# Shaping a minibinder for nickel superoxide dismutase

The target, a nickel superoxide dismutase from a Gammaproteobacteria bacterium: MIDIKKIKAHCDIPCAIYDTMPAQYQALSVIRFLDLINEISNSLDDPENLAKLVRLIDQKEVHAVNAKNEITTIWGDYFKEPQISKYPEIHEITHSIMIAASKCKQSLDRQNGLDLLKNINQFSEIFWATKDMETELKTVPYEPKLEVVCPK

The starting binder, 93 residues long: GIEEFFEKNPEEYARQALLFVRQAAYEFLNEDERDKYSLEEVAKLLALFAKEKGITLKQLLRNPEKQMKEAAAYFRKNGIPELKERLKRAARQ

Here is the predicted structure of the unmutated complex.
Amino acid sequence: MIDIKKIKAHCDIPCAIYDTMPAQYQALSVIRFLDLINEISNSLDDPENLAKLVRLIDQKEVHAVNAKNEITTIWGDYFKEPQISKYPEIHEITHSIMIAASKCKQSLDRQNGLDLLKNINQFSEIFWATKDMETELKTVPYEPKLEVVCPK
Amino acid sequence: GIEEFFEKNPEEYARQALLFVRQAAYEFLNEDERDKYSLEEVAKLLALFAKEKGITLKQLLRNPEKQMKEAAAYFRKNGIPELKERLKRAARQ
């Protein structure tokens, strides 16, 4: 594995590519892990299932943190005065994402995952609107088979 | 009782099971052992402990403080390498 201790110059060079799909993927992953946890919750006496529970919860927490980071990057680096002036609600939506992601770390309630995805989809709609792009909802072709906002 | 509560609240059951596994890893493993043994391995060993004691995980979680002490004694008596071999043999059956 390549050591990704970033060279200082890499951290100082902004990536010009922004997309909300990585954040949507992280939220979908949280929901998927919650579903997998539920599937084994009545079978925890099996050593393999108790070990699997540990792994599933660890992964859920990783993906919840990643969702925060993906959104924070776009909100902090892409949204400047022109975007914020037109869509000032982006700050409240971003904060709602942070709250929902934190709840996803701290609990196993599927509704927190759904709230996270909903808030990220709302963020995504605004993001694409700032690029003068229309959006549509598409159902992902994999579990949990939920809708995500996509650019047309 | 507590077992009926866990049956009706599988999310809380899973949460309590995870907390018990995490506490067990913290209490049973020294720093060197934490580098050698994963939390997943500790989970399997705790499931084995419960099975050999003849209780379910829900029964174990009914009195977690007492069961933590008994699990610690179980790990010390048998040794983790031997317990891992028992897990391998049980899985092949």

The site is mostly helical. Target P47, L50, A51, L53, V54 and I57 form a nonpolar stretch, accompanied by loop residues L44 and L108 and by acidic D45, E48, D58 and E61. All structures and binding outcomes here are computed, not measured. Each step makes one change to the reference, the best binder so far, and is compared with it.

## The beginning of binder helix 2

What does Y13->W do to complex formation? It is predicted to be disfavoured. Tryptophan keeps tyrosine's packing against target S41 and L44 and adds a hydrogen bond to the S41 backbone, but binder L18 loses touch with target V54. The larger ring may disturb how the helix sits.

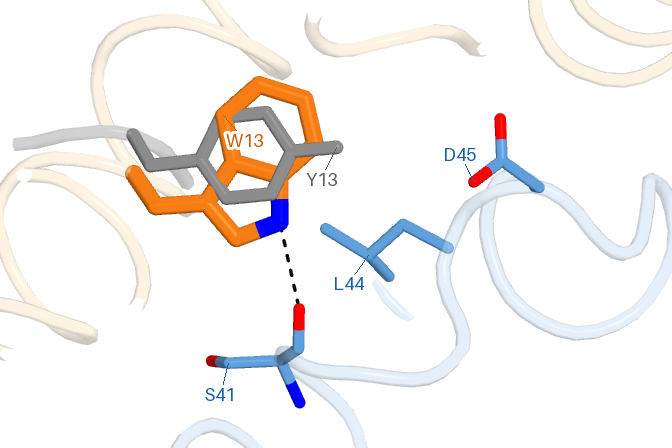
Y13->W beside target S41, L44 and D45, with the old side chain gray, the new one orange and target residues blue. Each close-up shows one of several predicted models, with close polar atoms joined by dashes; the discussion ignores those that don't recur across predictions.

How would you describe binding after E12->F? Predicted binding is unchanged. Neither glutamate nor phenylalanine makes lasting contact with the target here, so the ring seems to have nothing to bury against.

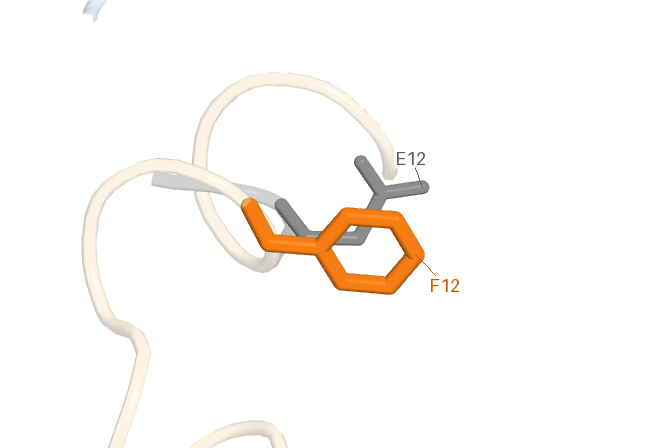
E12->F, with no target residue close enough to draw.

Does Y13->F retain, exceed or fall short of the reference's binding? It is predicted to retain it. Without the hydroxyl, the ring loses target S41 but still rests on L44, suggesting that the hydroxyl is dispensable.

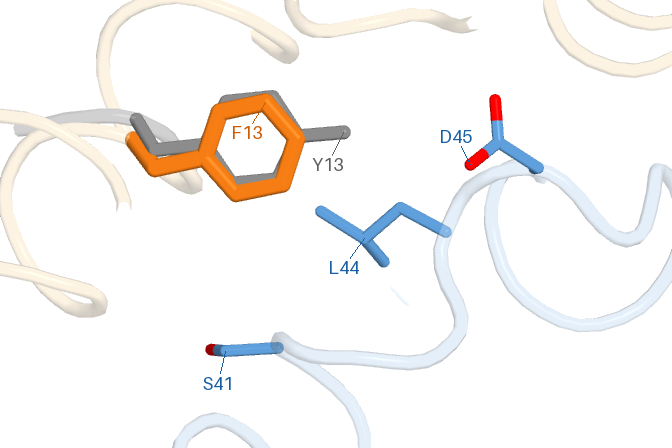
Y13->F beside target S41, L44 and D45.

What happens to binding with E11->D? It is expected to stay level. The shorter acid still packs against target L108 and no longer lies close to the like charge of D109, a relief that brings no evident gain.

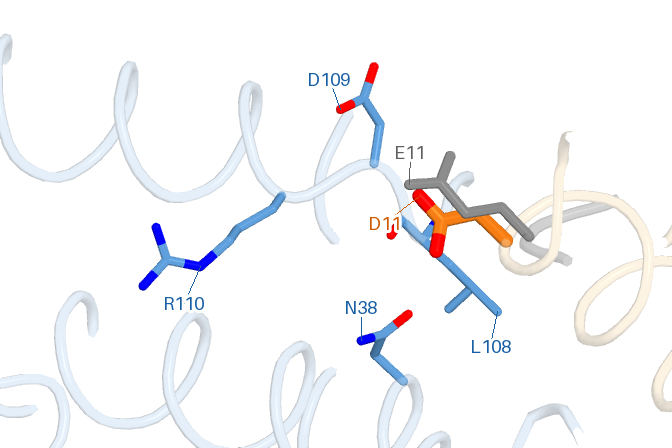
E11->D among target N38, L108, D109 and R110.

## Binder helix 5 and the loop before it

How does T56->V stack up against the reference? It falls behind in predicted binding. This loop threonine only grazes target D45, whereas valine presses against it. Binder P10 gains contact with target S41 and N42, and binder Y13 hydrogen-bonds to D45, but binder L18 and E40 both lose target V54. Those gains may come at the expense of the nonpolar centre.

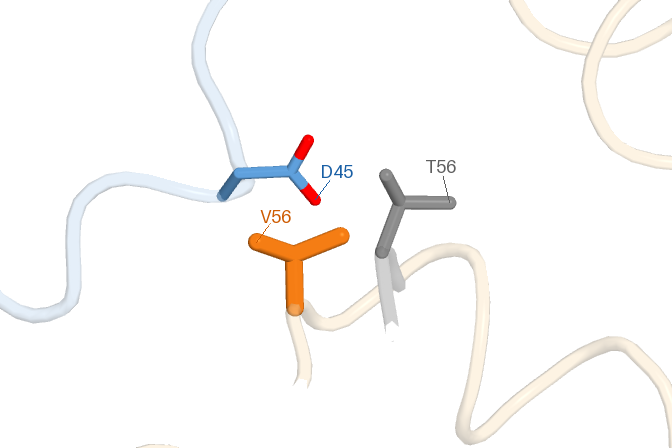
T56->V next to target D45.

Does L57->I improve the fit? No, modelled binding is unchanged. The leucine in helix 5 packs against target L44 and L50 and makes a backbone hydrogen bond to D45. Isoleucine keeps that bond but shifts its packing to D45, which binder T56 now also leans on.

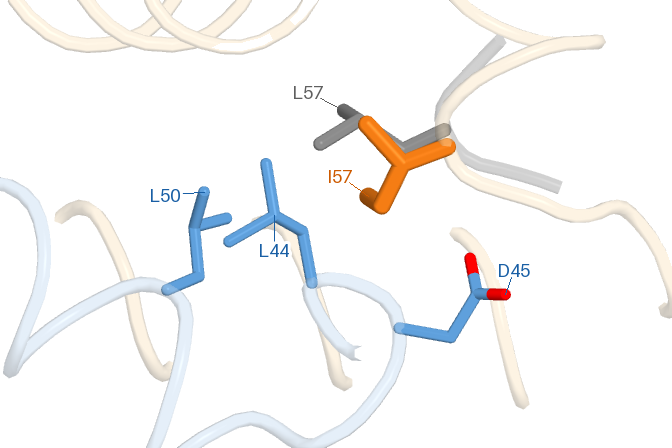
L57->I among target L44, D45 and L50.

What does L60->I mean for complex formation? It is predicted to be disfavoured. Neither residue steadily touches the target, yet binder E40 gives up packing on target V54 and gains a salt bridge to R55. Branching near the backbone may unsettle helix 5, though the contacts leave the cause unclear.

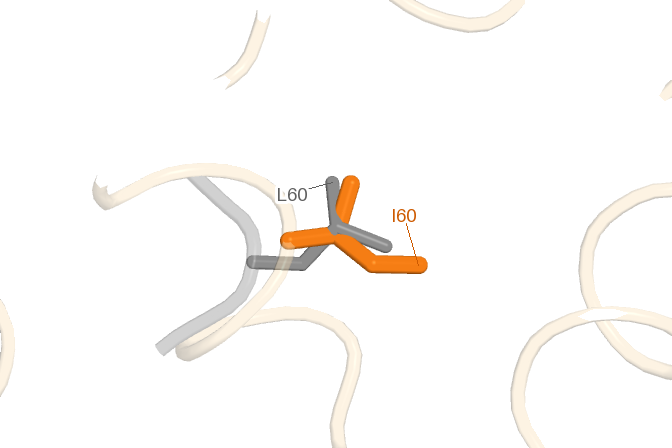
L60->I, with no target residue close enough to draw.

## Around target L108 and D45

How would you characterise binding with R15->L? Predicted binding improves, and this becomes the reference. The arginine in helix 2 only brushes target L108, and leucine brushes both L108 and Q106. Such light contacts explain little, but a nonpolar, helix-friendly residue plausibly suits a leucine neighbour better than a long, charged one.

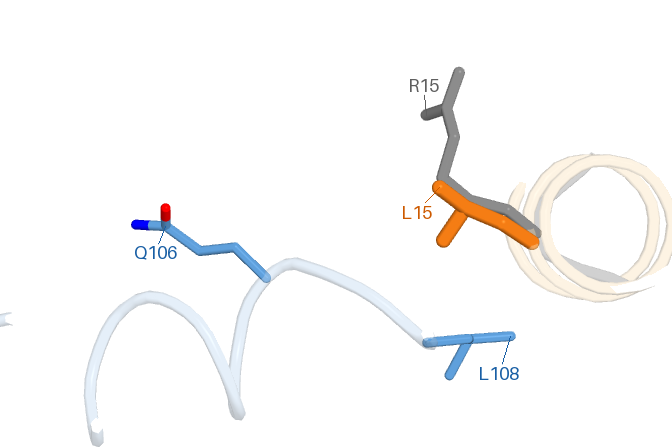
R15->L near target Q106 and L108.

Does L57->Y match, beat or fall short of this reference? It falls far short in predicted binding. Tyrosine keeps target L50 but loses L44 and the backbone hydrogen bond to D45. The binder shifts, and its V21 and A43 come off L50, while new salt bridges to target D45 and D58 fail to compensate. Since isoleucine is tolerated, the ring is probably too bulky.

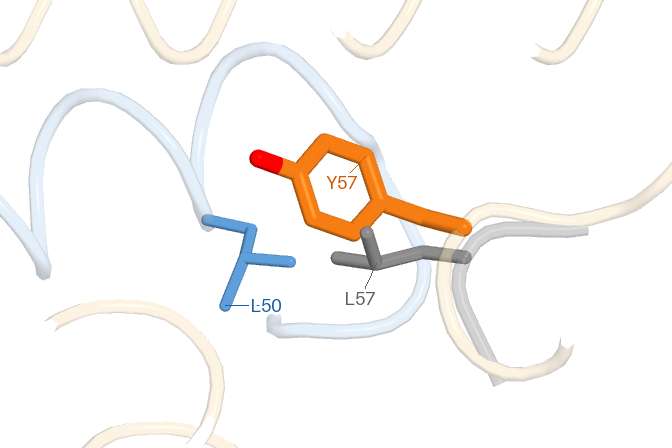
L57->Y beside target L50, with the old binder laid onto the new pose.

What becomes of binding with A47->Y? It is predicted to deteriorate sharply. This alanine in helix 4 sits against target P47. Tyrosine also touches P47 and reaches D45, hydrogen-bonding to its backbone, but binder K44 and L87 lose P47 and binder A43 loses target A51. The ring seems to wedge the surfaces apart.

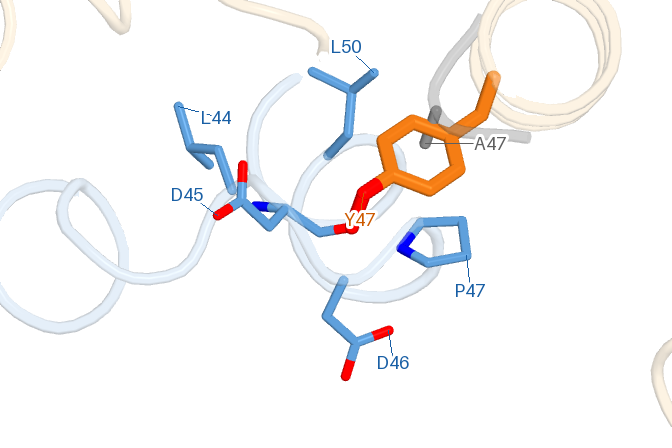
A47->Y among target L44, D45, D46, P47 and L50.

Where does T56->N stand against the reference? Behind it, in modelled binding. Like threonine, asparagine scarcely meets target D45, and binder L87 slips off target P47. With valine also faring worse, the loop may need threonine's combination of branching and a hydroxyl.

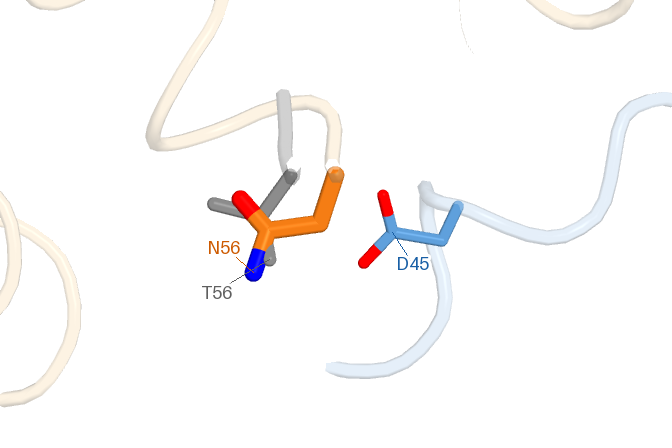
T56->N next to target D45.

## Along binder helix 2 and away from the site

Does L18->Y make the surfaces more complementary? Yes, predicted binding improves, and this becomes the reference, with L15 retained. Tyrosine preserves leucine's packing on target V54 and I57 and adds a hydrogen bond to D58. Binder L15 now settles against target L108, although binder R22 loses its salt bridge to target E61. A ring tipped with a hydroxyl appears well suited to this border between nonpolar and acidic surface.

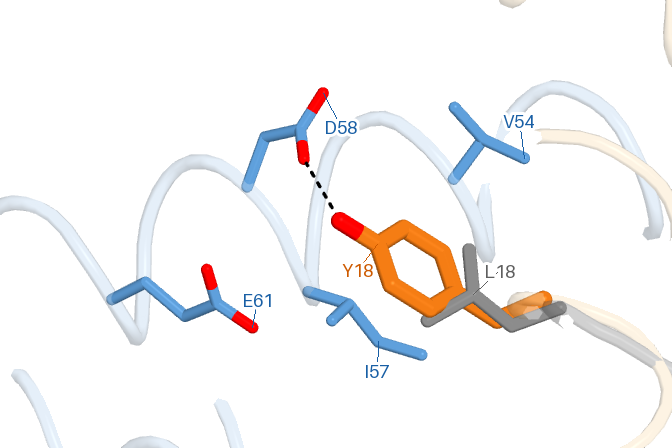
L18->Y among target V54, I57, D58 and E61.

What would you forecast for complex formation with P10->S? It is predicted to be unaffected. Early in helix 2, proline and serine both merely skim target N38, S41 and N42, so little seems to depend on this side chain.

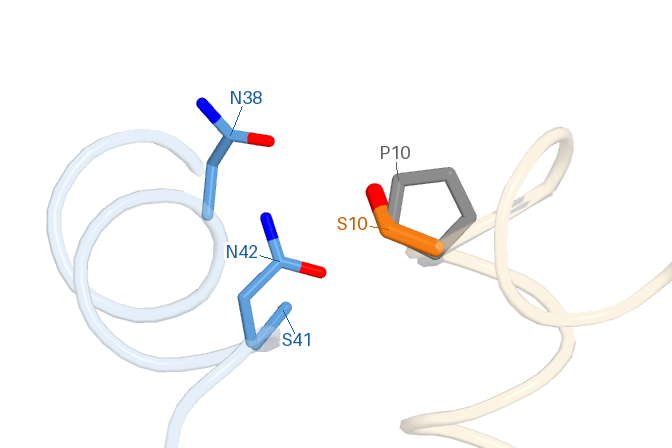
P10->S near target N38, S41 and N42.

How does binding fare with A73->K? Computed binding is unchanged. This position in helix 6 has no lasting target contact before or after. Binder Y13 picks up packing on target S41, without evident benefit.

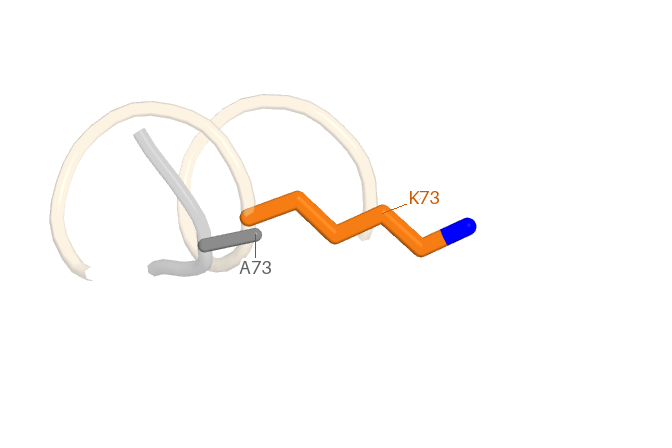
A73->K, with no target residue close enough to draw.

Does K8->E hold, raise or lower the reference's binding? It is predicted to hold it. Neither residue engages the target from helix 1, which probably explains why the charge reversal is harmless.

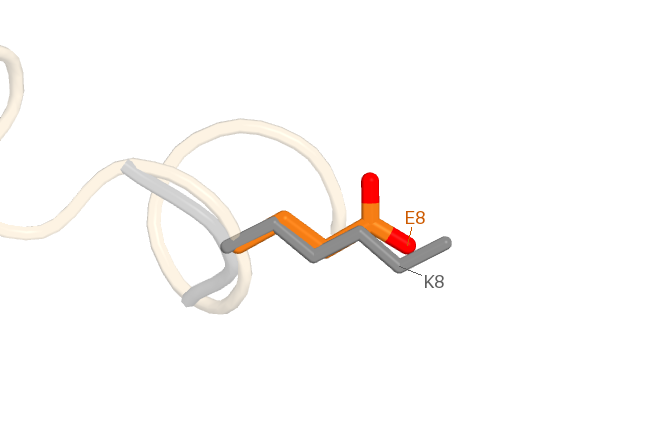
K8->E, with no target residue close enough to draw.

## Binder helix 4

What happens when the binder carries L39->R? Binding is expected to stay level. Leucine packs against target V54, while arginine instead forms a salt bridge with D58. The charge pair may roughly repay the lost packing.

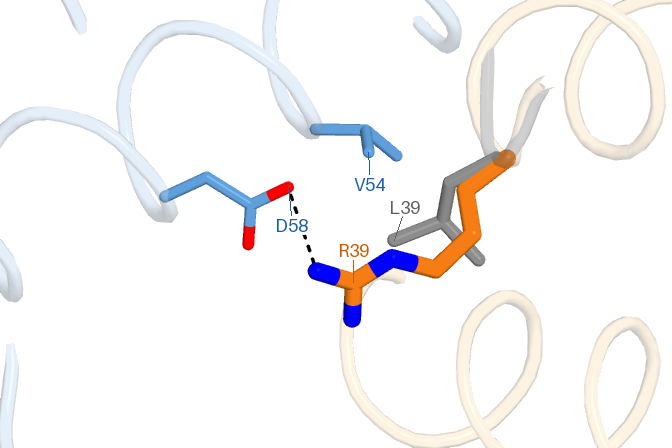
L39->R beside target V54 and D58.

How does K44->Q compare with the reference? Predicted binding is roughly level. Both side chains lie against target P47 and A51, and lysine's salt bridge to target E48 becomes a hydrogen bond. The positive charge seems optional.

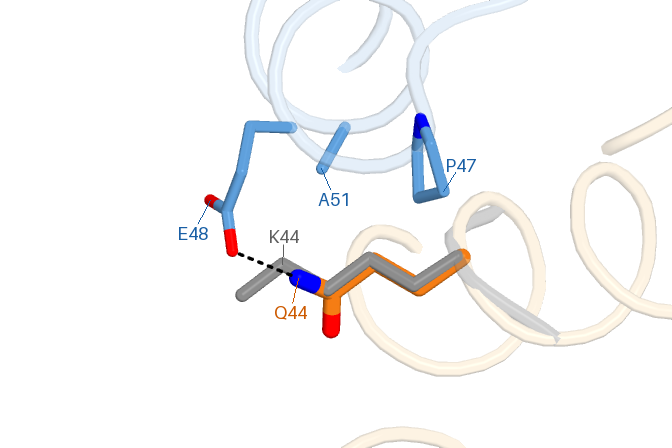
K44->Q among target P47, E48 and A51.

## What this target wants from a binder

The best design carries R15->L + L18->Y and is predicted to bind far better than the starting binder, with a confidently modelled interface.

Its sequence is: GIEEFFEKNPEEYALQAYLFVRQAAYEFLNEDERDKYSLEEVAKLLALFAKEKGITLKQLLRNPEKQMKEAAAYFRKNGIPELKERLKRAARQ

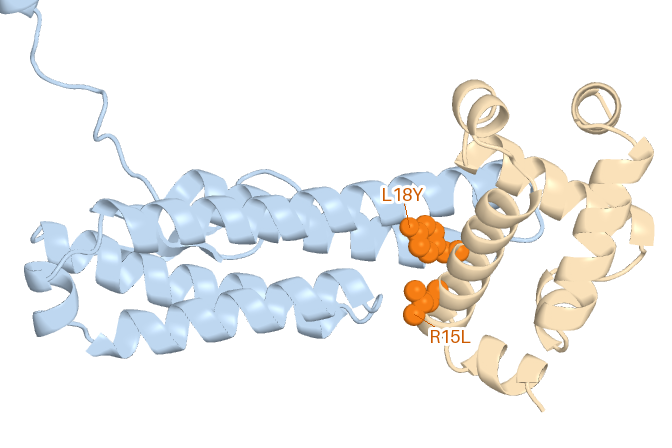
The whole final complex, with the target pale blue, the binder pale orange and the side chains that differ from the start as orange spheres.

The predictions favour nonpolar cover for the target's central stretch, with polar partners at its acidic edges. On helix 2, that means leucine at 15 against target L108, and tyrosine at 18 across target V54 and I57, bonding to D58. Binder A14 and V21 cover target L53 and L50, and binder R22 pairs with D58 in the final model. Position 13 takes tyrosine or phenylalanine against target L44.

Across the site, the predictions favour a small residue at binder 47, where A43, K44 and L87 help cover target P47, L50 and A51. Binder 57 takes leucine or isoleucine, with its backbone bonded to target D45, and T56 and L60 are best kept. Binder 39 and 44 accept other long side chains that reach a nearby acid, while the changes at 8, 10, 11, 12 and 73 matter little.

The predictions chiefly warn against excess bulk: tryptophan at 13 and, above all, tyrosine at 47 or 57. A new hydrogen bond or salt bridge seems a poor bargain when it costs several neighbours their packing on the target.